# Antibody variants against a Corynebacterium CopG family regulator

An aspartate in a loop of the target, a CopG family transcriptional regulator from Corynebacterium, stands out at this site, ringed by a lysine and tyrosines from the starting antibody Fv. All structures and effects on binding described here are inferred by computation, and none has been observed experimentally.

Target sequence: MSYQDLVAITPATVDLSVASESMAYGDEEGAVIDLLIEAQKSGELSSGMIEAALRCELDRPYIELVEELAREIPS

Starting Fv: VH: EVKLQESGPSLVKPSQTLSLTCSVTGDPLAGSFISWIRQFPGNRLEYMGFVALTGGANYNPSLKSRISITRDTSKNQYYLDLNSVTTEDTAVYYCANLKRGYWGQGTTVTVSS VL: DIELTQSPATLSVTPGNSVSISCRASQSLEDDKGKNYLFWYQQKSHESPRLLIKYASTLESGIPSRFSGSGSGTDFTLSINSVETEDLAVYFCQQSWSLPQTFGGGTKLEIK

Predicted structure:
Amino acid sequence: MSYQDLVAITPATVDLSVASESMAYGDEEGAVIDLLIEAQKSGELSSGMIEAALRCELDRPYIELVEELAREIPS
Amino acid sequence: EVKLQESGPSLVKPSQTLSLTCSVTGDPLAGSFISWIRQFPGNRLEYMGFVALTGGANYNPSLKSRISITRDTSKNQYYLDLNSVTTEDTAVYYCANLKRGYWGQGTTVTVSS
Amino acid sequence: DIELTQSPATLSVTPGNSVSISCRASQSLEDDKGKNYLFWYQQKSHESPRLLIKYASTLESGIPSRFSGSGSGTDFTLSINSVETEDLAVYFCQQSWSLPQTFGGGTKLEIK
Repeated sequence: MSYQDLVAITPATVDLSVASESMAYGDEEGAVIDLLIEAQKSGELSSGMIEAALRCELDRPYIELVEELAREIPS
Repeated sequence: EVKLQESGPSLVKPSQTLSLTCSVTGDPLAGSFISWIRQFPGNRLEYMGFVALTGGANYNPSLKSRISITRDTSKNQYYLDLNSVTTEDTAVYYCANLKRGYWGQGTTVTVSS
Repeated sequence: DIELTQSPATLSVTPGNSVSISCRASQSLEDDKGKNYLFWYQQKSHESPRLLIKYASTLESGIPSRFSGSGSGTDFTLSINSVETEDLAVYFCQQSWSLPQTFGGGTKLEIK
């Protein structure tokens, strides 16, 4: 899984500009985290996005941010 | 060349807010997770928190009620605010990219009356 | 928080001899792929920390090969073969397994 796979399932209304900037600097891990935070800000973060992000090449300890965001999605 | 540089006051009075700036140059670090770490007298290092490029931050729970880490994308600057300081906040303060192993040179802050 | 305990607190060594520094974690830092989230830093007087070893055993680019790291799980070792006078420093371990990231208390290496 990659950042592009995550983007593909992200609602079009989520602002990608910051995550795209992270990608431009070669920071895919930062880009994945940025995108999830933007989706959360707009109320559009889904469990599908979390699952896709966890399949990306995320390293510790930053994967804990993804897990924290997952716990904040209503059941 | 990547360079991180801390700046701010060297002396702060108890109960005030400590405010520091980290200036980042060298293009590959933009968008990184910039962290603040402090080193107390006696060498103990403490991770304080970091800020992501989006402005989302993570804080050490020991500081969460007093700390704010923010950024200004237009200036490649990252900010630390630590409220209600005491003499126990006297330390050398570093900004760093822990993911890539880059550290600033540190700035010494003394909290004293 | 993950506690990192370093030993000894101070070492004194004659140049040319070898030393080992221990770091013990309060929980495992090893993932299901065998990767260990333990890092070693060198800090010379009046300088910022310098990264030596990544992921327990990977030497950082530009670091002399006399430095090496070993161990897994909760027990880690930094080794310096044939210590040189410029190795006078404090050495720290750091974990990136979990937030908040934490550091060991340091080991001061003195050159005799």

Numbering is sequential along each chain and follows no antibody convention. The aspartate, target D59, forms a salt bridge with light-chain K35 and hydrogen bonds with light-chain Y37 and Y55. CDR-L3 lies along target R60, P61 and E64. Heavy-chain F33 and F50 meet target Y62 and nearby nonpolar residues, while heavy-chain K99 pairs with target D27 and E29. Each variant is compared with the parent sequence, the best design up to that point.

## Heavy-chain A30->V / light-chain W97->M / L99->K

Heavy-chain A30 has no lasting target contact. Light-chain W97 and L99 rest against target R60 and P61, respectively, and make backbone hydrogen bonds with R60 and E64. Predicted affinity falls sharply. The variant cannot be placed reliably on the target, so its contacts are unknown; disruption of CDR-L3 is one possible cause.

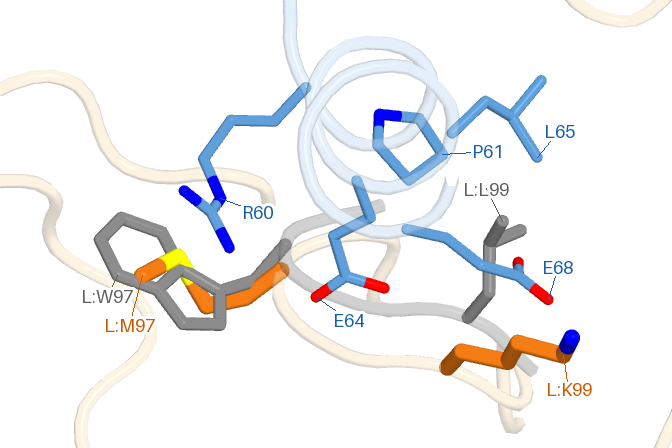
Light-chain L99->K / W97->M overlaid on the parent pose near target R60, P61 and E64, with old side chains gray, new ones orange and target residues blue. Only one of the repeated predictions is pictured each time, with dashes for its possible hydrogen bonds; only those that persist from model to model count as bonds in the text.

## Heavy-chain L53->R

Heavy-chain L53, in CDR-H2, lies against target V18 and S22. The variant is predicted to bind more tightly and becomes the parent sequence. Arginine hydrogen-bonds to S22, and its positive charge probably suits this acidic surface, outweighing a lost contact between light-chain S96 and target P61.

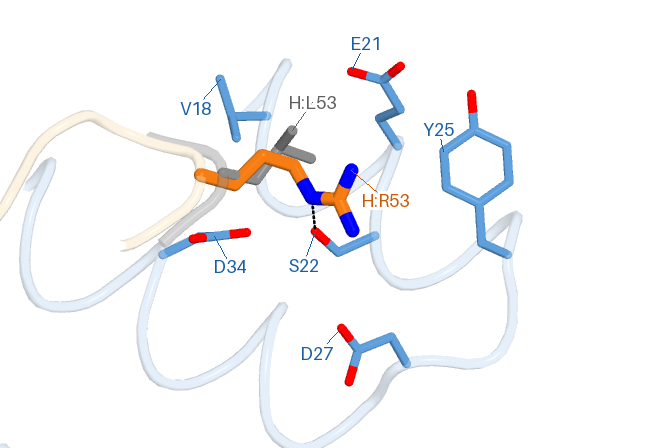
Heavy-chain L53->R beside target V18, E21 and S22.

## Heavy-chain A52->L

Heavy-chain A52 only grazes target D34 and I37. The modelled interface deteriorates markedly. Leucine reaches target L65, but heavy-chain F33 leaves target G30 and I33 for P61, and heavy-chain S32 loses its hydrogen bond to target D27. With these neighbors, the extra bulk appears to shift the antibody unfavorably.

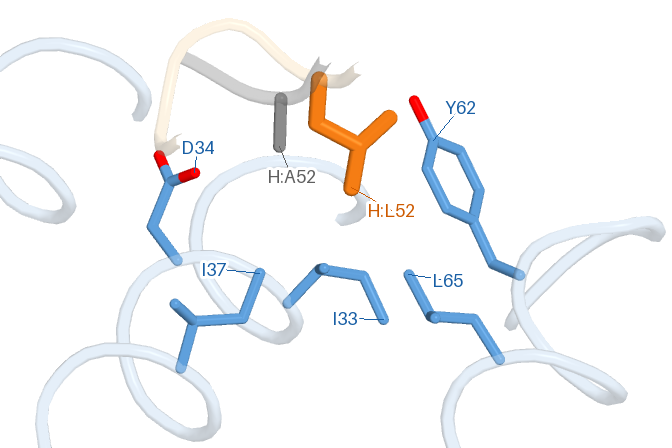
Heavy-chain A52->L among target D34, I37 and L65.

## Heavy-chain F33->Y

Heavy-chain F33, in CDR-H1, sits against target G30, I33 and Y62. The variant is expected to be a weaker binder. Tyrosine retains only Y62, and heavy-chain S32 and K99 both lose their bonds to target D27. The added hydroxyl may fit poorly in this largely nonpolar patch.

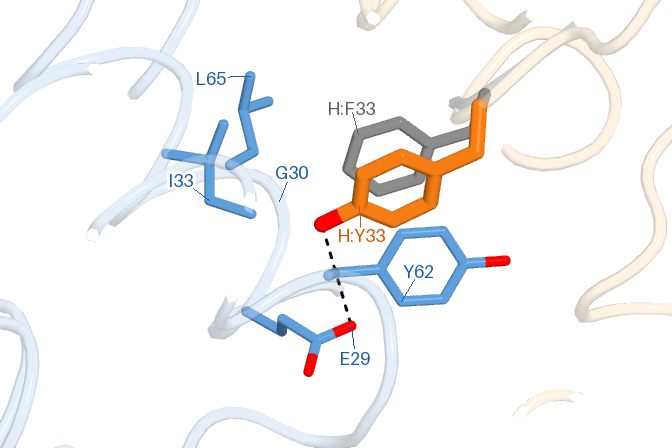
Heavy-chain F33->Y near target G30, I33 and Y62.

## Heavy-chain R53->V / T54->W / N58->M

In the heavy chain, R53 bonds to target S22, and N58 brushes target L65 and E68. T54 contacts target V18, D34 and E38, with a backbone hydrogen bond to K41. Together the mutations are predicted to diminish binding greatly. Tryptophan and methionine find nonpolar contacts, but the bonds to S22 and K41 disappear, and heavy-chain F50 leaves target Y62. The added bulk apparently fails to compensate.

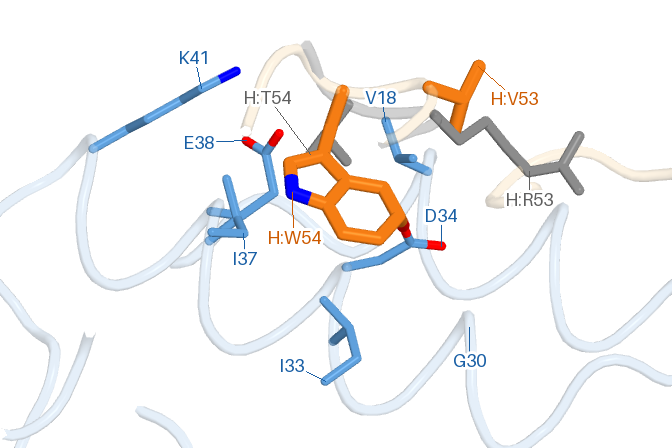
Heavy-chain T54->W / R53->V facing target V18, I33, D34 and I37.

## Heavy-chain S32->R

Heavy-chain S32 hydrogen-bonds to target D27. Predicted affinity falls steeply. Although arginine forms salt bridges with target D27 and D34, heavy-chain K99 loses D27, heavy-chain F50 loses target Y62, and light-chain S98 loses target E64. The long side chain seems to displace established contacts.

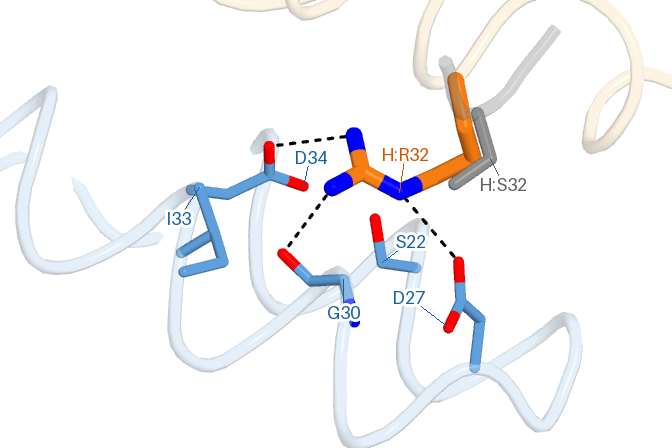
Heavy-chain S32->R with target D27, G30 and D34.

## Heavy-chain F50->L / light-chain S98->D / L99->Y

Heavy-chain F50 contacts target Y62 and L65. Light-chain S98 and the backbone of L99 hydrogen-bond to target E64, while the L99 side chain meets P61. The variant is predicted to bind far more weakly. The new leucine and tyrosine scarcely reach the target, and aspartate puts a negative charge beside E64. Lost packing and repulsion could both contribute.

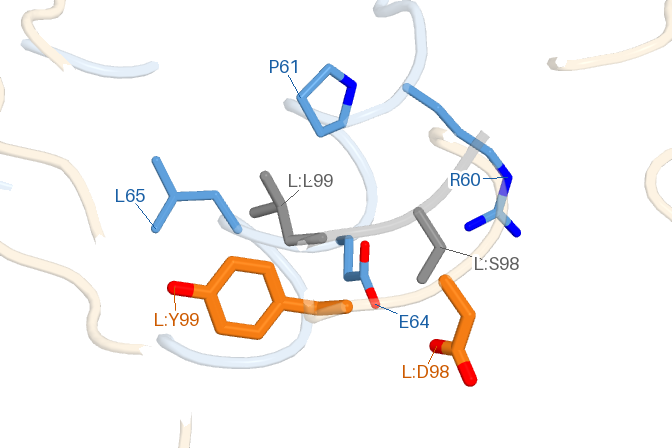
Light-chain L99->Y / S98->D near target P61 and E64.

## Heavy-chain S32->I / R100->K / light-chain S96->R

Heavy-chain S32 bonds to target D27, which heavy-chain R100 approaches loosely; light-chain S96 skims target R60 and P61. A much weaker binder is expected. Isoleucine touches D27 without a hydrogen bond, lysine makes no persistent contact, and the new arginine hardly meets R60. Heavy-chain P28, L29 and F33 also lose contacts, suggesting that CDR-H1 is unseated.

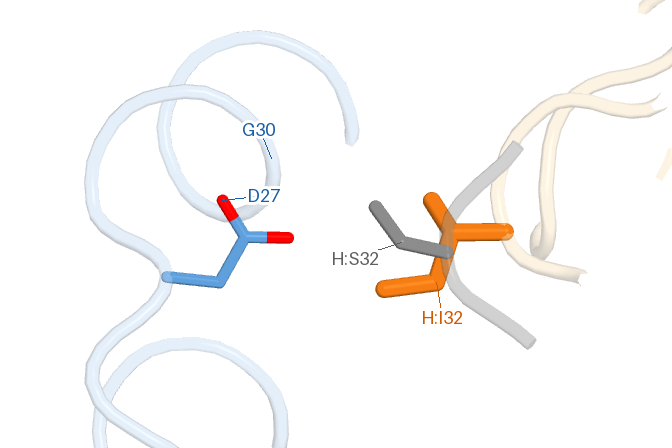
Heavy-chain S32->I beside target D27 and G30.

## Heavy-chain F50->R / A52->E / R53->L

These CDR-H2 positions supply the F50 contacts with target Y62 and L65, the faint A52 contacts with D34 and I37, and the R53 bond to S22. Predicted affinity falls drastically. No dependable bound arrangement emerges, so any explanation is tentative, but new charges near nonpolar target residues may be costly.

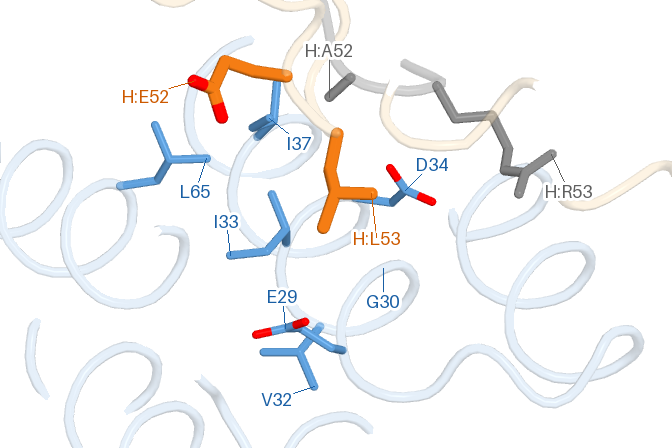
Heavy-chain R53->L / A52->E overlaid on the parent pose near target I33, D34 and I37.

## Heavy-chain G56->F / A57->S / light-chain P100->L

Heavy-chain G56 lies just within reach of target I37, whereas heavy-chain A57 and light-chain P100 have no regular target contact. The modelled interface improves, and all three mutations are carried forward. Phenylalanine covers target I37 and L65, and light-chain L99 gains Y62 and E64, although heavy-chain F33, F50 and K99 shed some contacts. The new ring is a plausible cause, but indirect effects of the other mutations, which remain off the target, cannot be excluded.

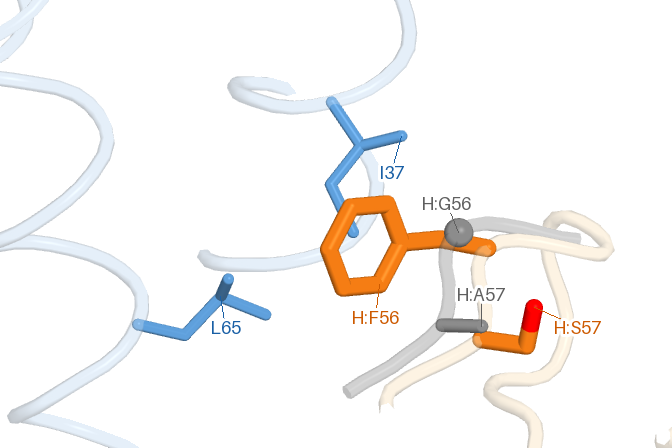
Heavy-chain G56->F / A57->S next to target I37 and L65.

## Heavy-chain F50->H

Heavy-chain F50 now rests on target Y62. The mutation is predicted to diminish binding severely. Histidine holds no stable contact, and heavy-chain F33 loses target I33, although heavy-chain R53 gains a salt bridge with target E21. A smaller, more polar ring is probably inadequate here.

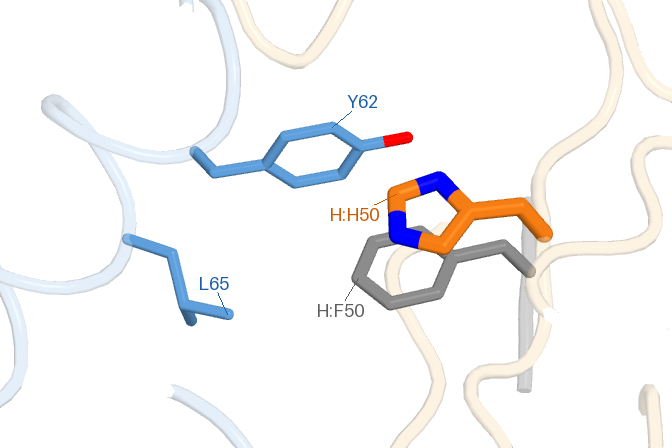
Heavy-chain F50->H near target Y62 and L65.

## Heavy-chain F33->L / R53->I / light-chain Q101->R

Heavy-chain F33 contacts target I33 and Y62, and heavy-chain R53 contacts V18 and Y25 while bonding to S22. Light-chain Q101 lightly meets target P61 and Y62. The variant is predicted to bind much more weakly. Leucine keeps only Y62, the other new residues make marginal contact, and light-chain Y37 exchanges its hydrogen bond to target D59 for one to the R60 backbone. These losses probably act together.

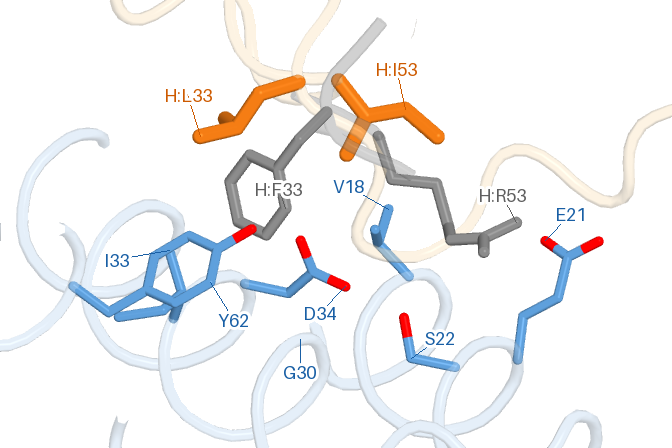
Heavy-chain R53->I / F33->L with target V18, S22, I33 and Y62.

## Heavy-chain L29->I / A52->L / F56->Y

In the heavy chain, L29 touches target Y25 and D27, A52 has no consistent partner, and F56 covers target I37 and L65. Predicted affinity rises, making this variant the parent sequence. Tyrosine preserves the ring contacts and adds a hydrogen bond to target E68, a likely though unisolated benefit. Isoleucine keeps D27, and leucine grazes I33, I37 and L65.

Heavy-chain A52->L, unfavorable alone earlier, is thus accommodated in this altered setting. The gain also comes despite heavy-chain R53 losing its bond to target S22 and heavy-chain framework residue R71 approaching the like-charged target K41.

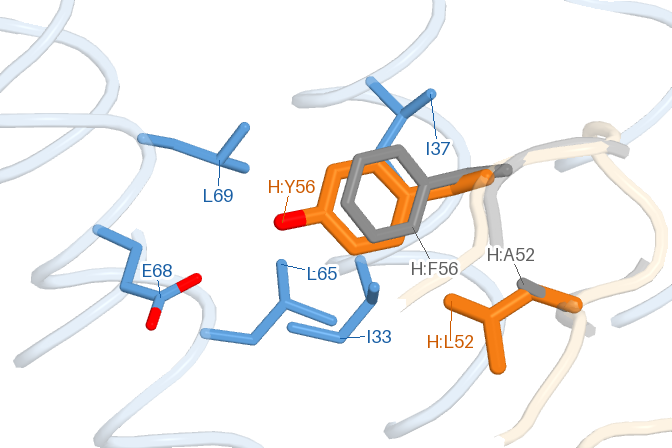
Heavy-chain F56->Y / A52->L among target I37, L65 and E68.

## Heavy-chain K99->Y / R100->K / light-chain L99->K

In CDR-H3, K99 forms salt bridges with target E29 and D59, and R100 with D27. Light-chain L99 lies along target P61, E64, L65 and E68. The variant is expected to be a weaker binder. The light-chain lysine pairs with E64 and E68, and tyrosine meets P61, but the CDR-H3 salt bridges vanish and heavy-chain F33 and F50 lose packing. The new ion pairs seem an insufficient replacement.

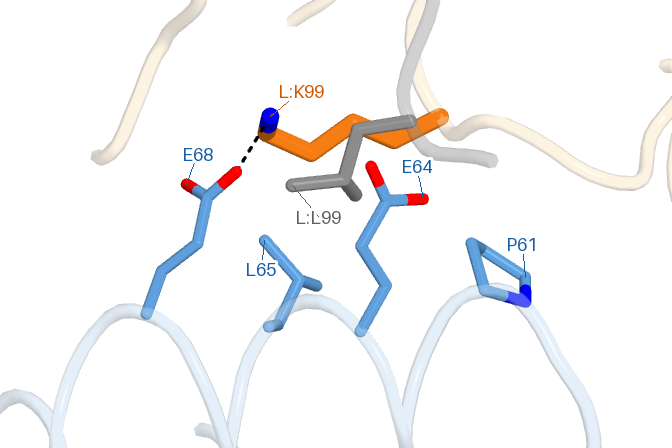
Light-chain L99->K alongside target P61, E64, L65 and E68.

## Heavy-chain F33->V / T54->R / light-chain W97->N

Heavy-chain F33 meets target P61 and Y62; heavy-chain T54 meets V18, D34 and I37, with its backbone bonded to K41. Light-chain W97 lies against target R60. The modelled interface deteriorates substantially. Asparagine keeps R60, but valine scarcely reaches Y62. Arginine pairs with D34 and E38, yet loses the K41 bond and brings a positive charge close to that lysine. Repulsion and poorer packing may both matter.

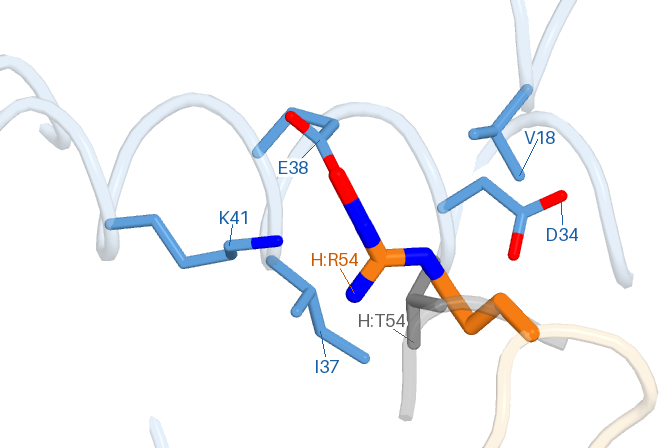
Heavy-chain T54->R near target D34, E38 and K41.

## Heavy-chain T54->K

This variant changes only heavy-chain T54, which touches target V18, D34 and I37 and bonds to K41. Predicted affinity falls sharply. Lysine keeps V18 and pairs with target E21, abandoning D34, I37 and K41. Tryptophan and arginine also lost the K41 bond, suggesting that a compact side chain helps position this backbone.

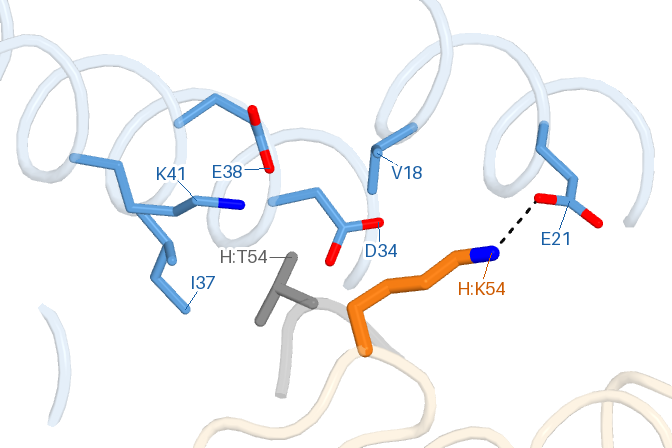
Heavy-chain T54->K with target V18, E21, D34 and K41.

## Heavy-chain F33->P / Y56->W / light-chain S96->F

Heavy-chain F33 contacts target P61 and Y62, and heavy-chain Y56 covers I37 and L65 while bonding to E68. Light-chain S96 skims target R60 and P61. The variant is predicted to bind more weakly. Tryptophan keeps the nonpolar contacts without the E68 bond, and proline hardly meets Y62. The new phenylalanine reaches P61, apparently too little to offset these losses.

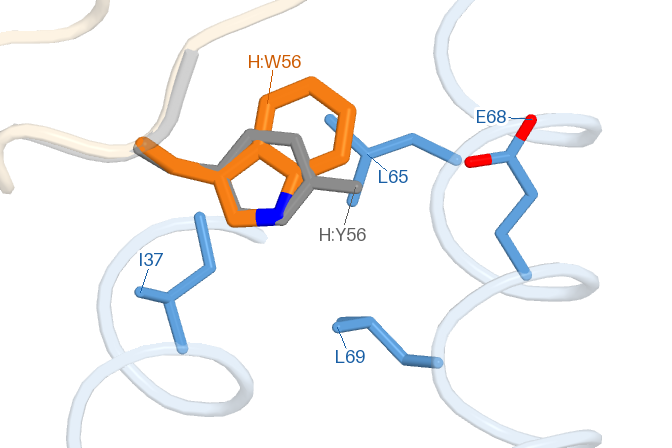
Heavy-chain Y56->W beside target I37, L65 and E68.

## Light-chain S98->R

Light-chain S98 now makes only slight contact with target P61 and E64. Predicted affinity is essentially unchanged, and the parent sequence stays. Arginine forms a salt bridge with E64, perhaps repaying no more than the cost of desolvating and ordering its side chain.

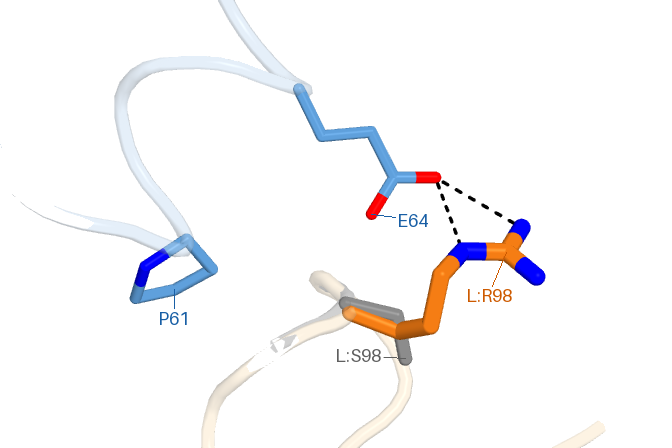
Light-chain S98->R near target P61 and E64.

## Final design and target preferences

The best design carries heavy-chain L29->I / A52->L / L53->R / G56->Y / A57->S and light-chain P100->L. It is predicted to bind far more tightly than the starting Fv, with a confidently modelled interface.

Final Fv: VH: EVKLQESGPSLVKPSQTLSLTCSVTGDPIAGSFISWIRQFPGNRLEYMGFVLRTGYSNYNPSLKSRISITRDTSKNQYYLDLNSVTTEDTAVYYCANLKRGYWGQGTTVTVSS VL: DIELTQSPATLSVTPGNSVSISCRASQSLEDDKGKNYLFWYQQKSHESPRLLIKYASTLESGIPSRFSGSGSGTDFTLSINSVETEDLAVYFCQQSWSLLQTFGGGTKLEIK

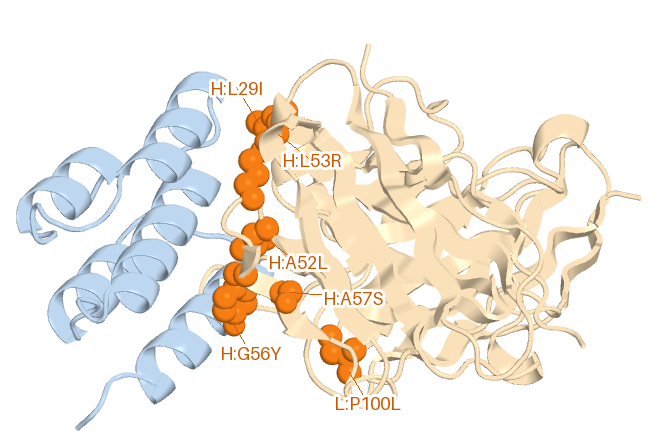
The final complex, with the target pale blue, the binder pale orange and side chains that differ from the start as orange spheres.

The predictions favor aromatic cover of the nonpolar surface formed by target I37, P61, Y62 and L65. Phenylalanine suits heavy-chain positions 33 and 50, while tyrosine at 56 also reaches target E68. Heavy-chain position 54 favors compact threonine, with its backbone bonded to target K41. Arginine is preferred to leucine at heavy-chain 53, although its S22 bond does not persist.

The favored designs meet target D27, E29 and D59 with basic residues at heavy-chain 99 and 100 and light-chain 35, supported by light-chain Y37 and Y55. They also keep light-chain W97 against target R60, and light-chain L99 along the helix from P61 to E68.

The predictions argue against smaller or more polar replacements for the heavy-chain phenylalanines, bulky residues at heavy-chain 32 and 54, and probably negative charge beside target E64. Although the target is acidic, extra salt bridges are a poor trade when they displace existing packing and hydrogen bonds.